# Refining a nanobody against a crustacean methyltransferase-like protein

The starting design was a 113-residue nanobody (VHH) directed at methyltransferase-like protein 27-like from Astacidea, possibly a single domain of that protein. Every structure and binding outcome described here was computed by a predictive model, and none was measured.

Target sequence: MFTDTYDVVVVSGAMCEGHVPVRGIDDMVRVTKPGGLVVISMRLEFLETVEEYRNRLEPHMNQLEQKGVWHKVARTVVPGYYCGKEGVVFSYRVV

Starting nanobody: QVQLQESGGGLVQAGGSLRLSCAASGNYLVNADVGWYRQAPGKEREFVAAIFGDGDTGYADSVKGRFTISRDNAKNTVYLQMNSLKPEDTAVYYCASDKGRYWGQGTQVTVSS

A model of the two together, with the target as the first chain:
Amino acid sequence: MFTDTYDVVVVSGAMCEGHVPVRGIDDMVRVTKPGGLVVISMRLEFLETVEEYRNRLEPHMNQLEQKGVWHKVARTVVPGYYCGKEGVVFSYRVV
Amino acid sequence: QVQLQESGGGLVQAGGSLRLSCAASGNYLVNADVGWYRQAPGKEREFVAAIFGDGDTGYADSVKGRFTISRDNAKNTVYLQMNSLKPEDTAVYYCASDKGRYWGQGTQVTVSS
């Protein structure tokens, strides 16, 4: 089991239906060193259309920030992310 | 073993200021990531502020503009300057590091109206 191993963890294209669940964020934090960065990119619309993420993913991210597990650096909407669809990139520093 | 110790708590009137200190054995806090947390009676512990090894900082929305976290590497100490204090800031304040592996014992801050 890996903990506090990486300076940067990047998750791109794995936040979609049937793939990384909301709880996978806890593993991303676990493997990231103190002060390290977690970067997550995904289709923007999946925040609302994927049942695993709708009303669950961003609330979980916000809960972790309120508890001081990590701190939001950025939430950036990106045009043309996938087949002309918008994406969102989350960047968080582990505390 | 890292031992963290908070100090600087006390009783202060609303609108007042306090500066908390977080000290560690040895030089552990030099460039370490340090967070401040607080817990009021009957509530869950909540994040207050963090300072990272590169000097970047983060704050909870409830304290932005009123609290400032800083580090003095020469003194191996992290500070939390708390201005414009409100009764709702009353809590035990803790410093912590290494993703919550090390915690201090806490210092009481009480803000009277």
């Amino acid at each position: 089991m890996f903990t506090d191993t990486y300076d940067v963890v990047v998750v791109s294209g794995a936040m979609c239906e049937g793939h990384v669940p909301v709880r996978g964020i806890d593993d991303m934090v676990r493997v990231t060193k103190p002060g390290g960065l977690v970067v997550i990119s995904m289709r923007l619309e999946f925040l609302e259309t994927v049942e695993e993420y709708r009303n669950r993913l961003e609330p979980h991210m916000n809960q972790l920030e309120q508890k001081g597990v990590w701190h939001k650096v950025a939430r950036t909407v990106v045009p043309g992310y996938y087949c002309g669809k918008e994406g969102v990139v989350f960047s968080y520093r582990v505390v | 073993q890292v031992q963290l110790q908070e100090s600087g708590g006390g009783l202060v009137q609303a609108g007042g200021s306090l500066r908390l200190s977080c000290a560690a054995s040895g030089n552990y806090l030099v460039n370490a990531d340090v967070g401040w947390y607080r817990q009021a009676p009957g509530k869950e512990r909540e994040f207050v502020a963090a300072i990272f090894g590169d000097g970047d900082t983060g704050y909870a929305d409830s304290v932005k503009g009123r609290f400032t976290i800083s580090r003095d590497n020469a003194k191996n100490t992290v500070y939390l300057q708390m201005n414009s204090l409100k009764p709702e800031d009353t809590a035990v304040y803790y410093c912590a590091s290494d993703k919550g592996r090390y915690w201090g014992q806490g210092t009481q801050v009480t803000v009277s109206s």

Residues are numbered sequentially along each chain, without an antibody numbering scheme.

The nanobody sat against the target with all its CDR loops and part of its framework. In CDR1, D33 hydrogen-bonded to the backbone of target G35. In CDR2, A50 rested on target V95, F52 lay against target G35, R93 and V95, and D54 and D56 formed salt bridges with target R93. In CDR3, D98 and K99 both lay near target D4, with K99 also reaching the target backbone around V29 to T32. Framework residues Y37 and F47 met the target around Q66 and G68.

## 1. G to R at position 58

The predicted effect of G to R at position 58 was weaker binding. This CDR2 glycine had only grazed target H71, and with arginine the model could not place the nanobody reliably. A long, positive side chain may have been unwelcome so near target R93. The starting design was kept.

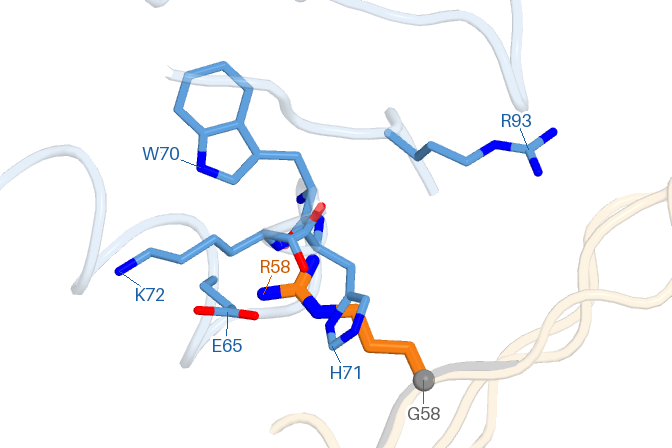
G to R at 58, overlaid on the earlier pose near target H71 and R93, with the old side chain gray, the new one orange and target residues blue. The close-ups each come from a single predicted structure, whose polar contacts are dashed; the description keeps to bonds found in a majority of the models.

## 2. A to Y at position 50

Binding was evaluated for A to Y at position 50, which was predicted to hurt it. The small CDR2 alanine had fitted against target V95, whereas tyrosine left the binding arrangement uncertain. There was probably too little room for an aromatic ring, and alanine stayed.

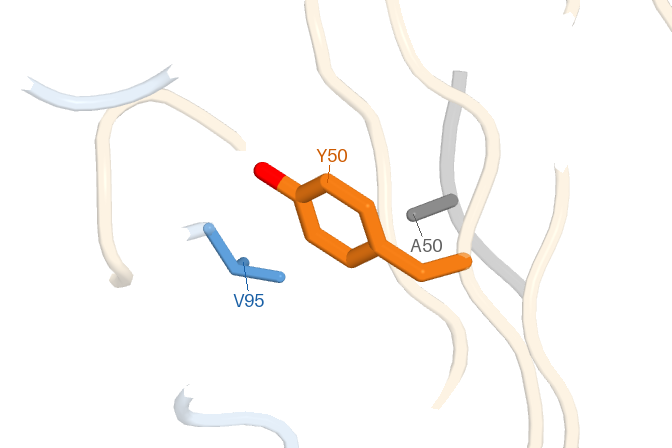
A to Y at 50, beside target V95.

## 3. K to Q at position 99

The K to Q change at position 99 seemed to hurt predicted binding. This CDR3 lysine had formed a salt bridge with target D4, lain against P34 and V94, and hydrogen-bonded to the backbone of V29, R30 and T32. Glutamine gave no dependable model of the complex and was dropped. Being shorter and neutral, it presumably could not replace lysine's charged tip.

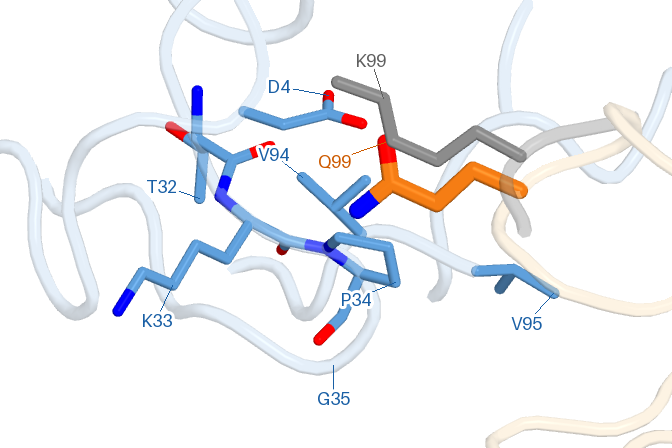
K to Q at 99, overlaid on the earlier pose near target D4, T32 and P34.

## 4. K to R at position 99

For K to R at position 99, the predicted call was reduced binding. Arginine preserved the positive charge, yet the docking again became uncertain, so lysine remained. Charge alone was apparently insufficient: the target's backbone oxygens may suit a compact ammonium group better than arginine's broad, flat guanidinium.

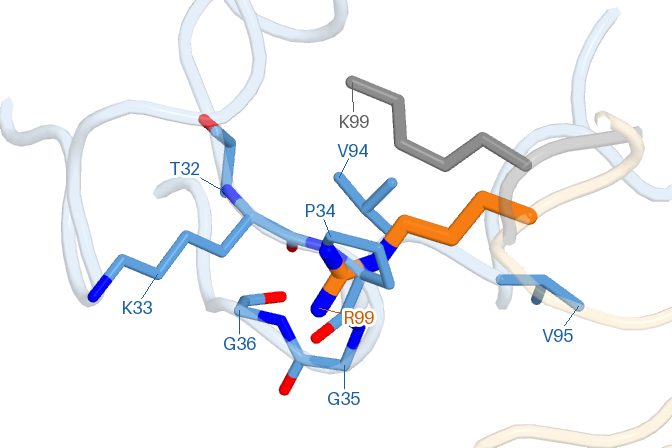
K to R at 99, overlaid on the earlier pose near target T32, P34 and V94.

## 5. G to S at position 58

The predicted effect of G to S at position 58 was stronger binding. Serine, like glycine, only brushed target H71, so its own contacts did not explain the gain.

The differences lay elsewhere. Nanobody D33 settled against target P34, and framework E44 gained packing and a hydrogen bond with target Q66. Meanwhile, nanobody F47 lost its contacts with target Q66 and G68, and F52 left target V95. Serine may have restrained the backbone while adding little bulk. This became the best design so far.

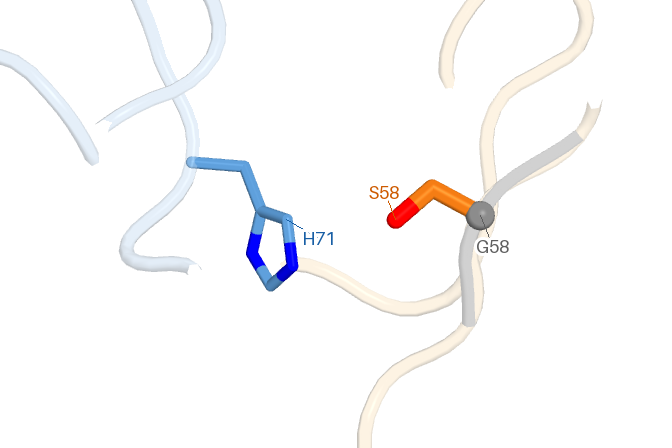
G to S at 58 beside target H71, with the earlier nanobody overlaid on the new pose.

## 6. G to Y at position 100

Binding was evaluated for G to Y at position 100, which hurt it greatly in the prediction. The CDR3 glycine had made a backbone-to-backbone hydrogen bond with target G68. With tyrosine, no convincing complex emerged, perhaps because such a close approach of the chains left no space for a ring. Glycine was retained.

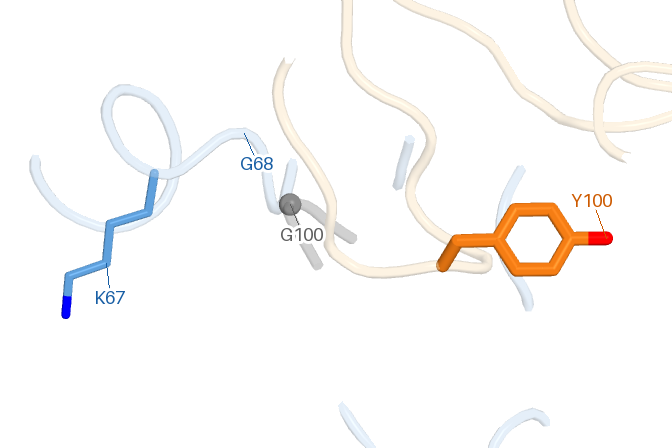
G to Y at 100, overlaid on the earlier pose near target K67 and G68.

## 7. V to Q at position 34

The V to Q change at position 34 seemed to hurt predicted binding badly. The CDR1 valine had hardly met target V95, so lost contacts could not account for the unreliable docking with glutamine. This position usually points into a nanobody's core, where a polar group might unsettle the loop. The mutation was discarded.

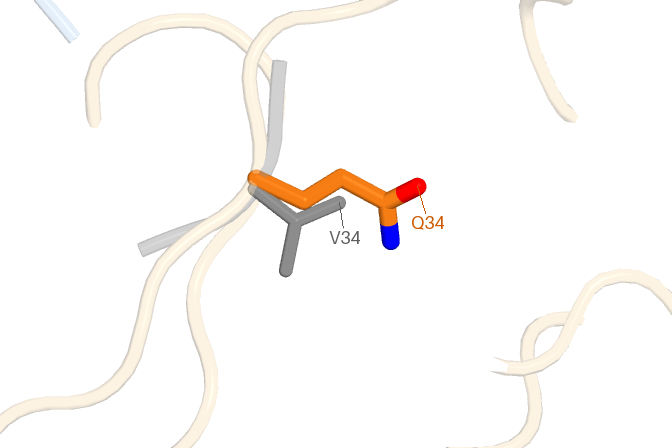
V to Q at 34, overlaid on the earlier pose, with no target residue close enough to draw.

## 8. F to Y at position 52

For F to Y at position 52, the predicted call was enhanced binding. The CDR2 ring still lay against target G35 and R93, and tyrosine added a hydrogen bond to target H71. Its hydroxyl plausibly supplied a polar link without sacrificing the ring's packing. The design carrying S58 and Y52 became the best so far.

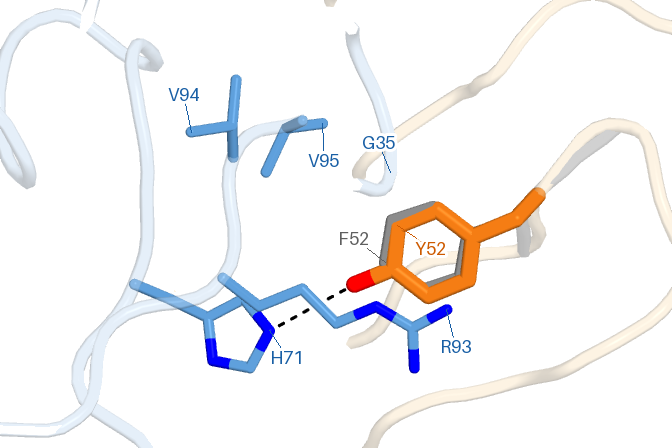
F to Y at 52, among target G35, H71 and R93.

## 9. G to L at position 100

The expected effect of G to L at position 100 was much weaker binding. Glycine had held its backbone bond to target G68, but leucine, like tyrosine, yielded no trustworthy arrangement. Aliphatic and aromatic bulk fared alike, suggesting that this spot needed glycine's small size or backbone freedom. Glycine stayed.

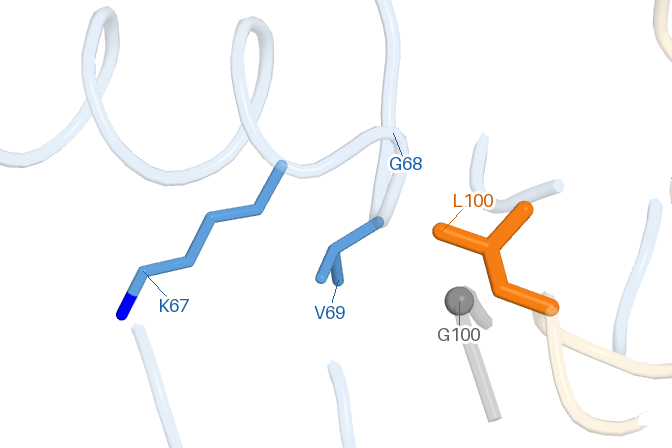
G to L at 100, near target K67, G68 and V69.

## 10. S to R at position 58

Binding was evaluated for S to R at position 58, which was predicted to hurt it severely. Serine had only skimmed target H71 and R93. Arginine pressed against H71 but brought its positive charge close to R93. Nanobody D54 regained a salt bridge with target R93, while nanobody D33 lost its hold on target P34. Repulsion probably outweighed the added contact, consistent with the earlier arginine here, and serine was kept.

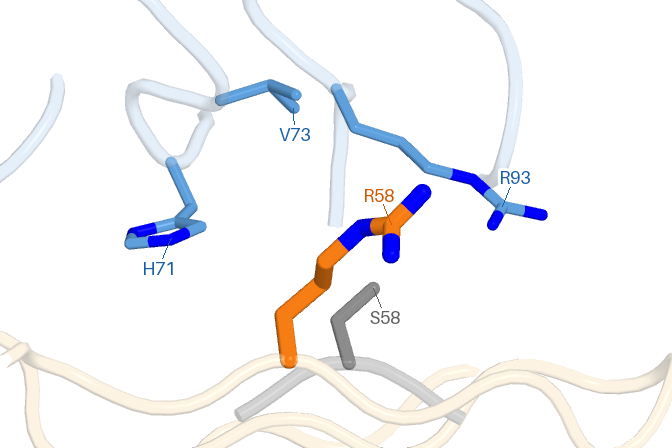
S to R at 58, near target H71, V73 and R93.

## 11. K to P at position 99

The K to P change at position 99 seemed very damaging to predicted binding. Besides its side-chain contacts, lysine now made a backbone hydrogen bond with target V95. Proline has neither a charged tip nor a backbone NH, and it constrains loop shape, any of which could explain why the model found no reliable fit. It was not adopted.

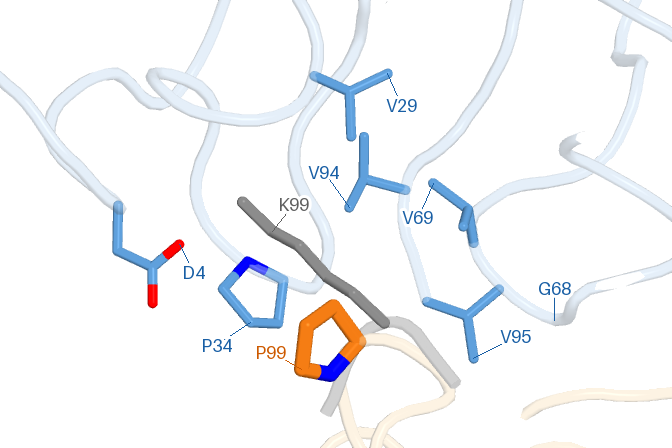
K to P at 99, overlaid on the earlier pose near target D4, V29 and V95.

## 12. D to V at position 33

For D to V at position 33, the predicted call was greatly enhanced binding. The CDR1 aspartate had touched target P34 and hydrogen-bonded to the backbone of target G35. Valine gave up that bond but nestled against both P34 and V95. Framework Y37 also gained contact with target E65 and a hydrogen bond to the backbone of target W70.

A nonpolar side chain likely suited the proline and valine surface better than a charge, which is costly to strip of water. V33 joined Y52 and S58 in the best design so far.

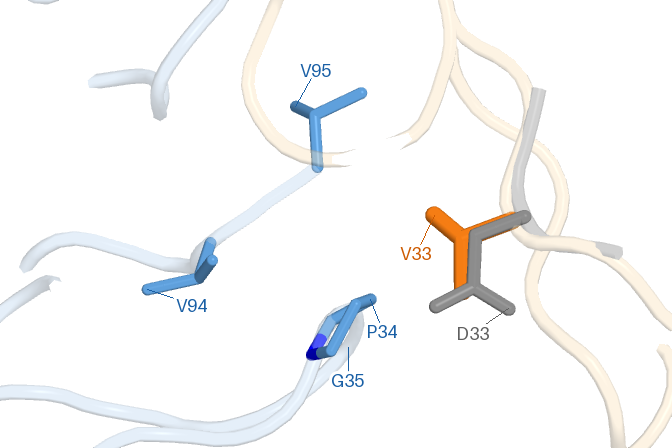
D to V at 33, near target P34, G35 and V95.

## 13. K to L at position 99

The computed effect of K to L at position 99 was far weaker binding. Lysine lay among target V29, P34, V69 and V94, a largely nonpolar setting, yet leucine produced no credible complex. Leucine could not supply the salt bridge to target D4 or the side-chain hydrogen bonds, so hydrophobic packing alone seemed inadequate. Lysine remained.

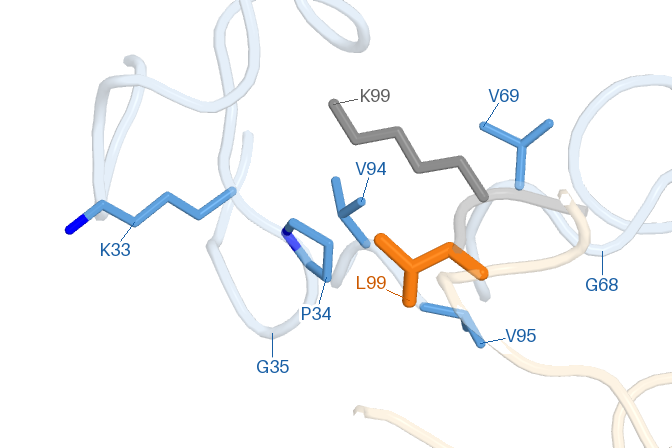
K to L at 99, overlaid on the earlier pose near target P34, V69 and V94.

## 14. D to E at position 98

Binding was evaluated for D to E at position 98, which neither helped nor hurt it appreciably in the prediction. Both CDR3 side chains placed a negative charge near target D4, so the extra length presumably left that mismatch unchanged. Aspartate was kept.

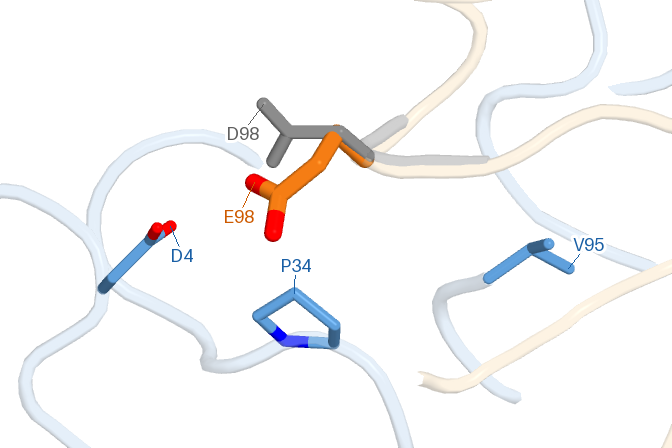
D to E at 98, near target D4, P34 and V95.

## 15. A to M at position 96

The A to M change at position 96 seemed to hurt predicted binding sharply. Alanine, at the base of CDR3, had scarcely reached target V95, whereas methionine contacted both V95 and G68. However, framework Y37 lost its links to target E65 and W70, and framework R45 lost contact with target Q66. The extra bulk may have wedged the framework away, and alanine was retained.

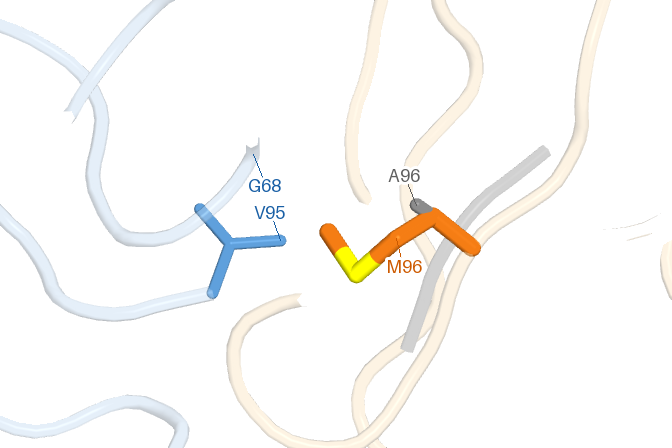
A to M at 96, near target G68 and V95.

## 16. Y to F at position 52

For Y to F at position 52, the predicted call was reduced binding. Phenylalanine lay against target G35, H71, R93 and V95, but the hydrogen bond to H71 vanished and the nanobody shifted. Its Y37 exchanged packing on target E65 and G68 and the bond to W70 for a hydrogen bond to the G68 backbone, while its F47 moved onto target K67 and G68. The reversal supported the inference that the hydroxyl helped position the nanobody. Tyrosine stayed.

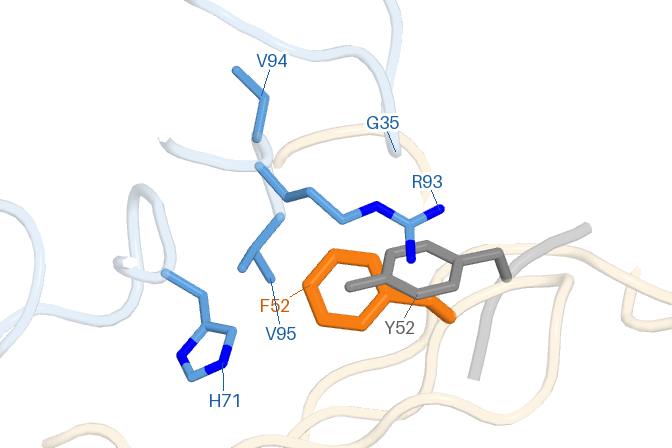
Y to F at 52, among target G35, H71, R93 and V95.

## 17. G to D at position 35

The predicted effect of G to D at nanobody position 35 was much weaker binding. This CDR1 glycine had made only glancing contact with target V95, and aspartate left the docking unresolved. Added bulk and charge beside a nonpolar residue were plausible causes. Glycine was kept.

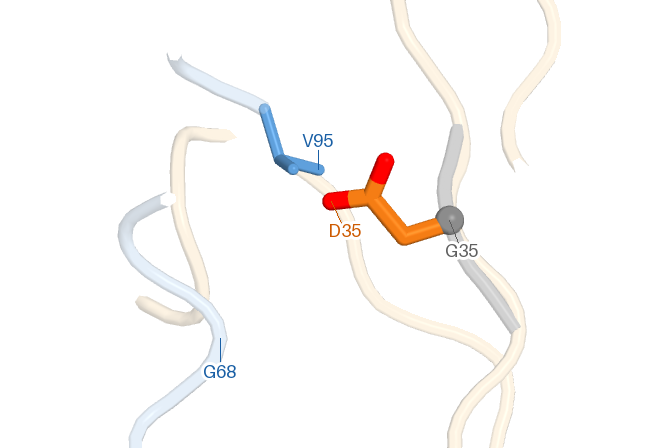
G to D at 35, overlaid on the earlier pose near target G68 and V95.

## What the predictions favor

The best design overall was design 12, which combined D to V at position 33, F to Y at position 52 and G to S at position 58. It was predicted to bind far better than the starting nanobody, with a confidently modelled interface.

Final nanobody: QVQLQESGGGLVQAGGSLRLSCAASGNYLVNAVVGWYRQAPGKEREFVAAIYGDGDTSYADSVKGRFTISRDNAKNTVYLQMNSLKPEDTAVYYCASDKGRYWGQGTQVTVSS

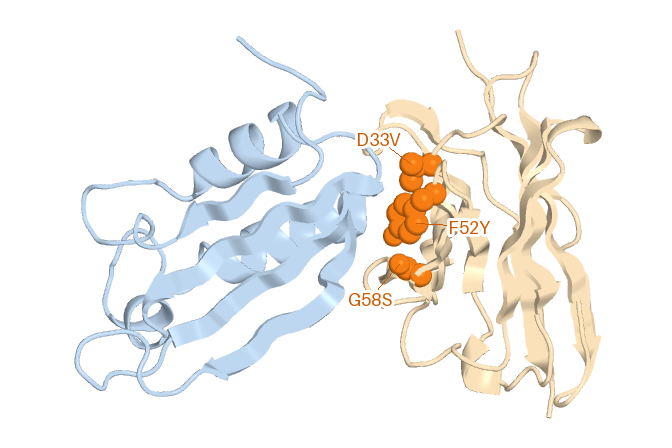
The final complex, with the target pale blue, the nanobody pale orange and the side chains that differ from the start as orange spheres.

The predictions favor lysine at nanobody position 99, pairing with target D4 and bonding to the backbone of V29, R30 and T32. None of its tested replacements matched it, even arginine. They also favor a compact hydrophobic residue at 33 against target P34 and V95, and tyrosine at 52 to cover target G35 and R93 while hydrogen-bonding to H71. Position 58 suits a small serine, and 100 a glycine that lets the backbone meet target G68.

Nanobody D56 paired with target R93, and framework Y37, E44, R45, F47 and W103 covered the target from E65 to H71. These contacts supported the modelled interface, although the residues were never varied.

The changes to avoid, according to the predictions, are added bulk at nanobody positions 50, 96 and 100, glutamine at 34, aspartate at 35, and a positive arginine at 58 beside target R93.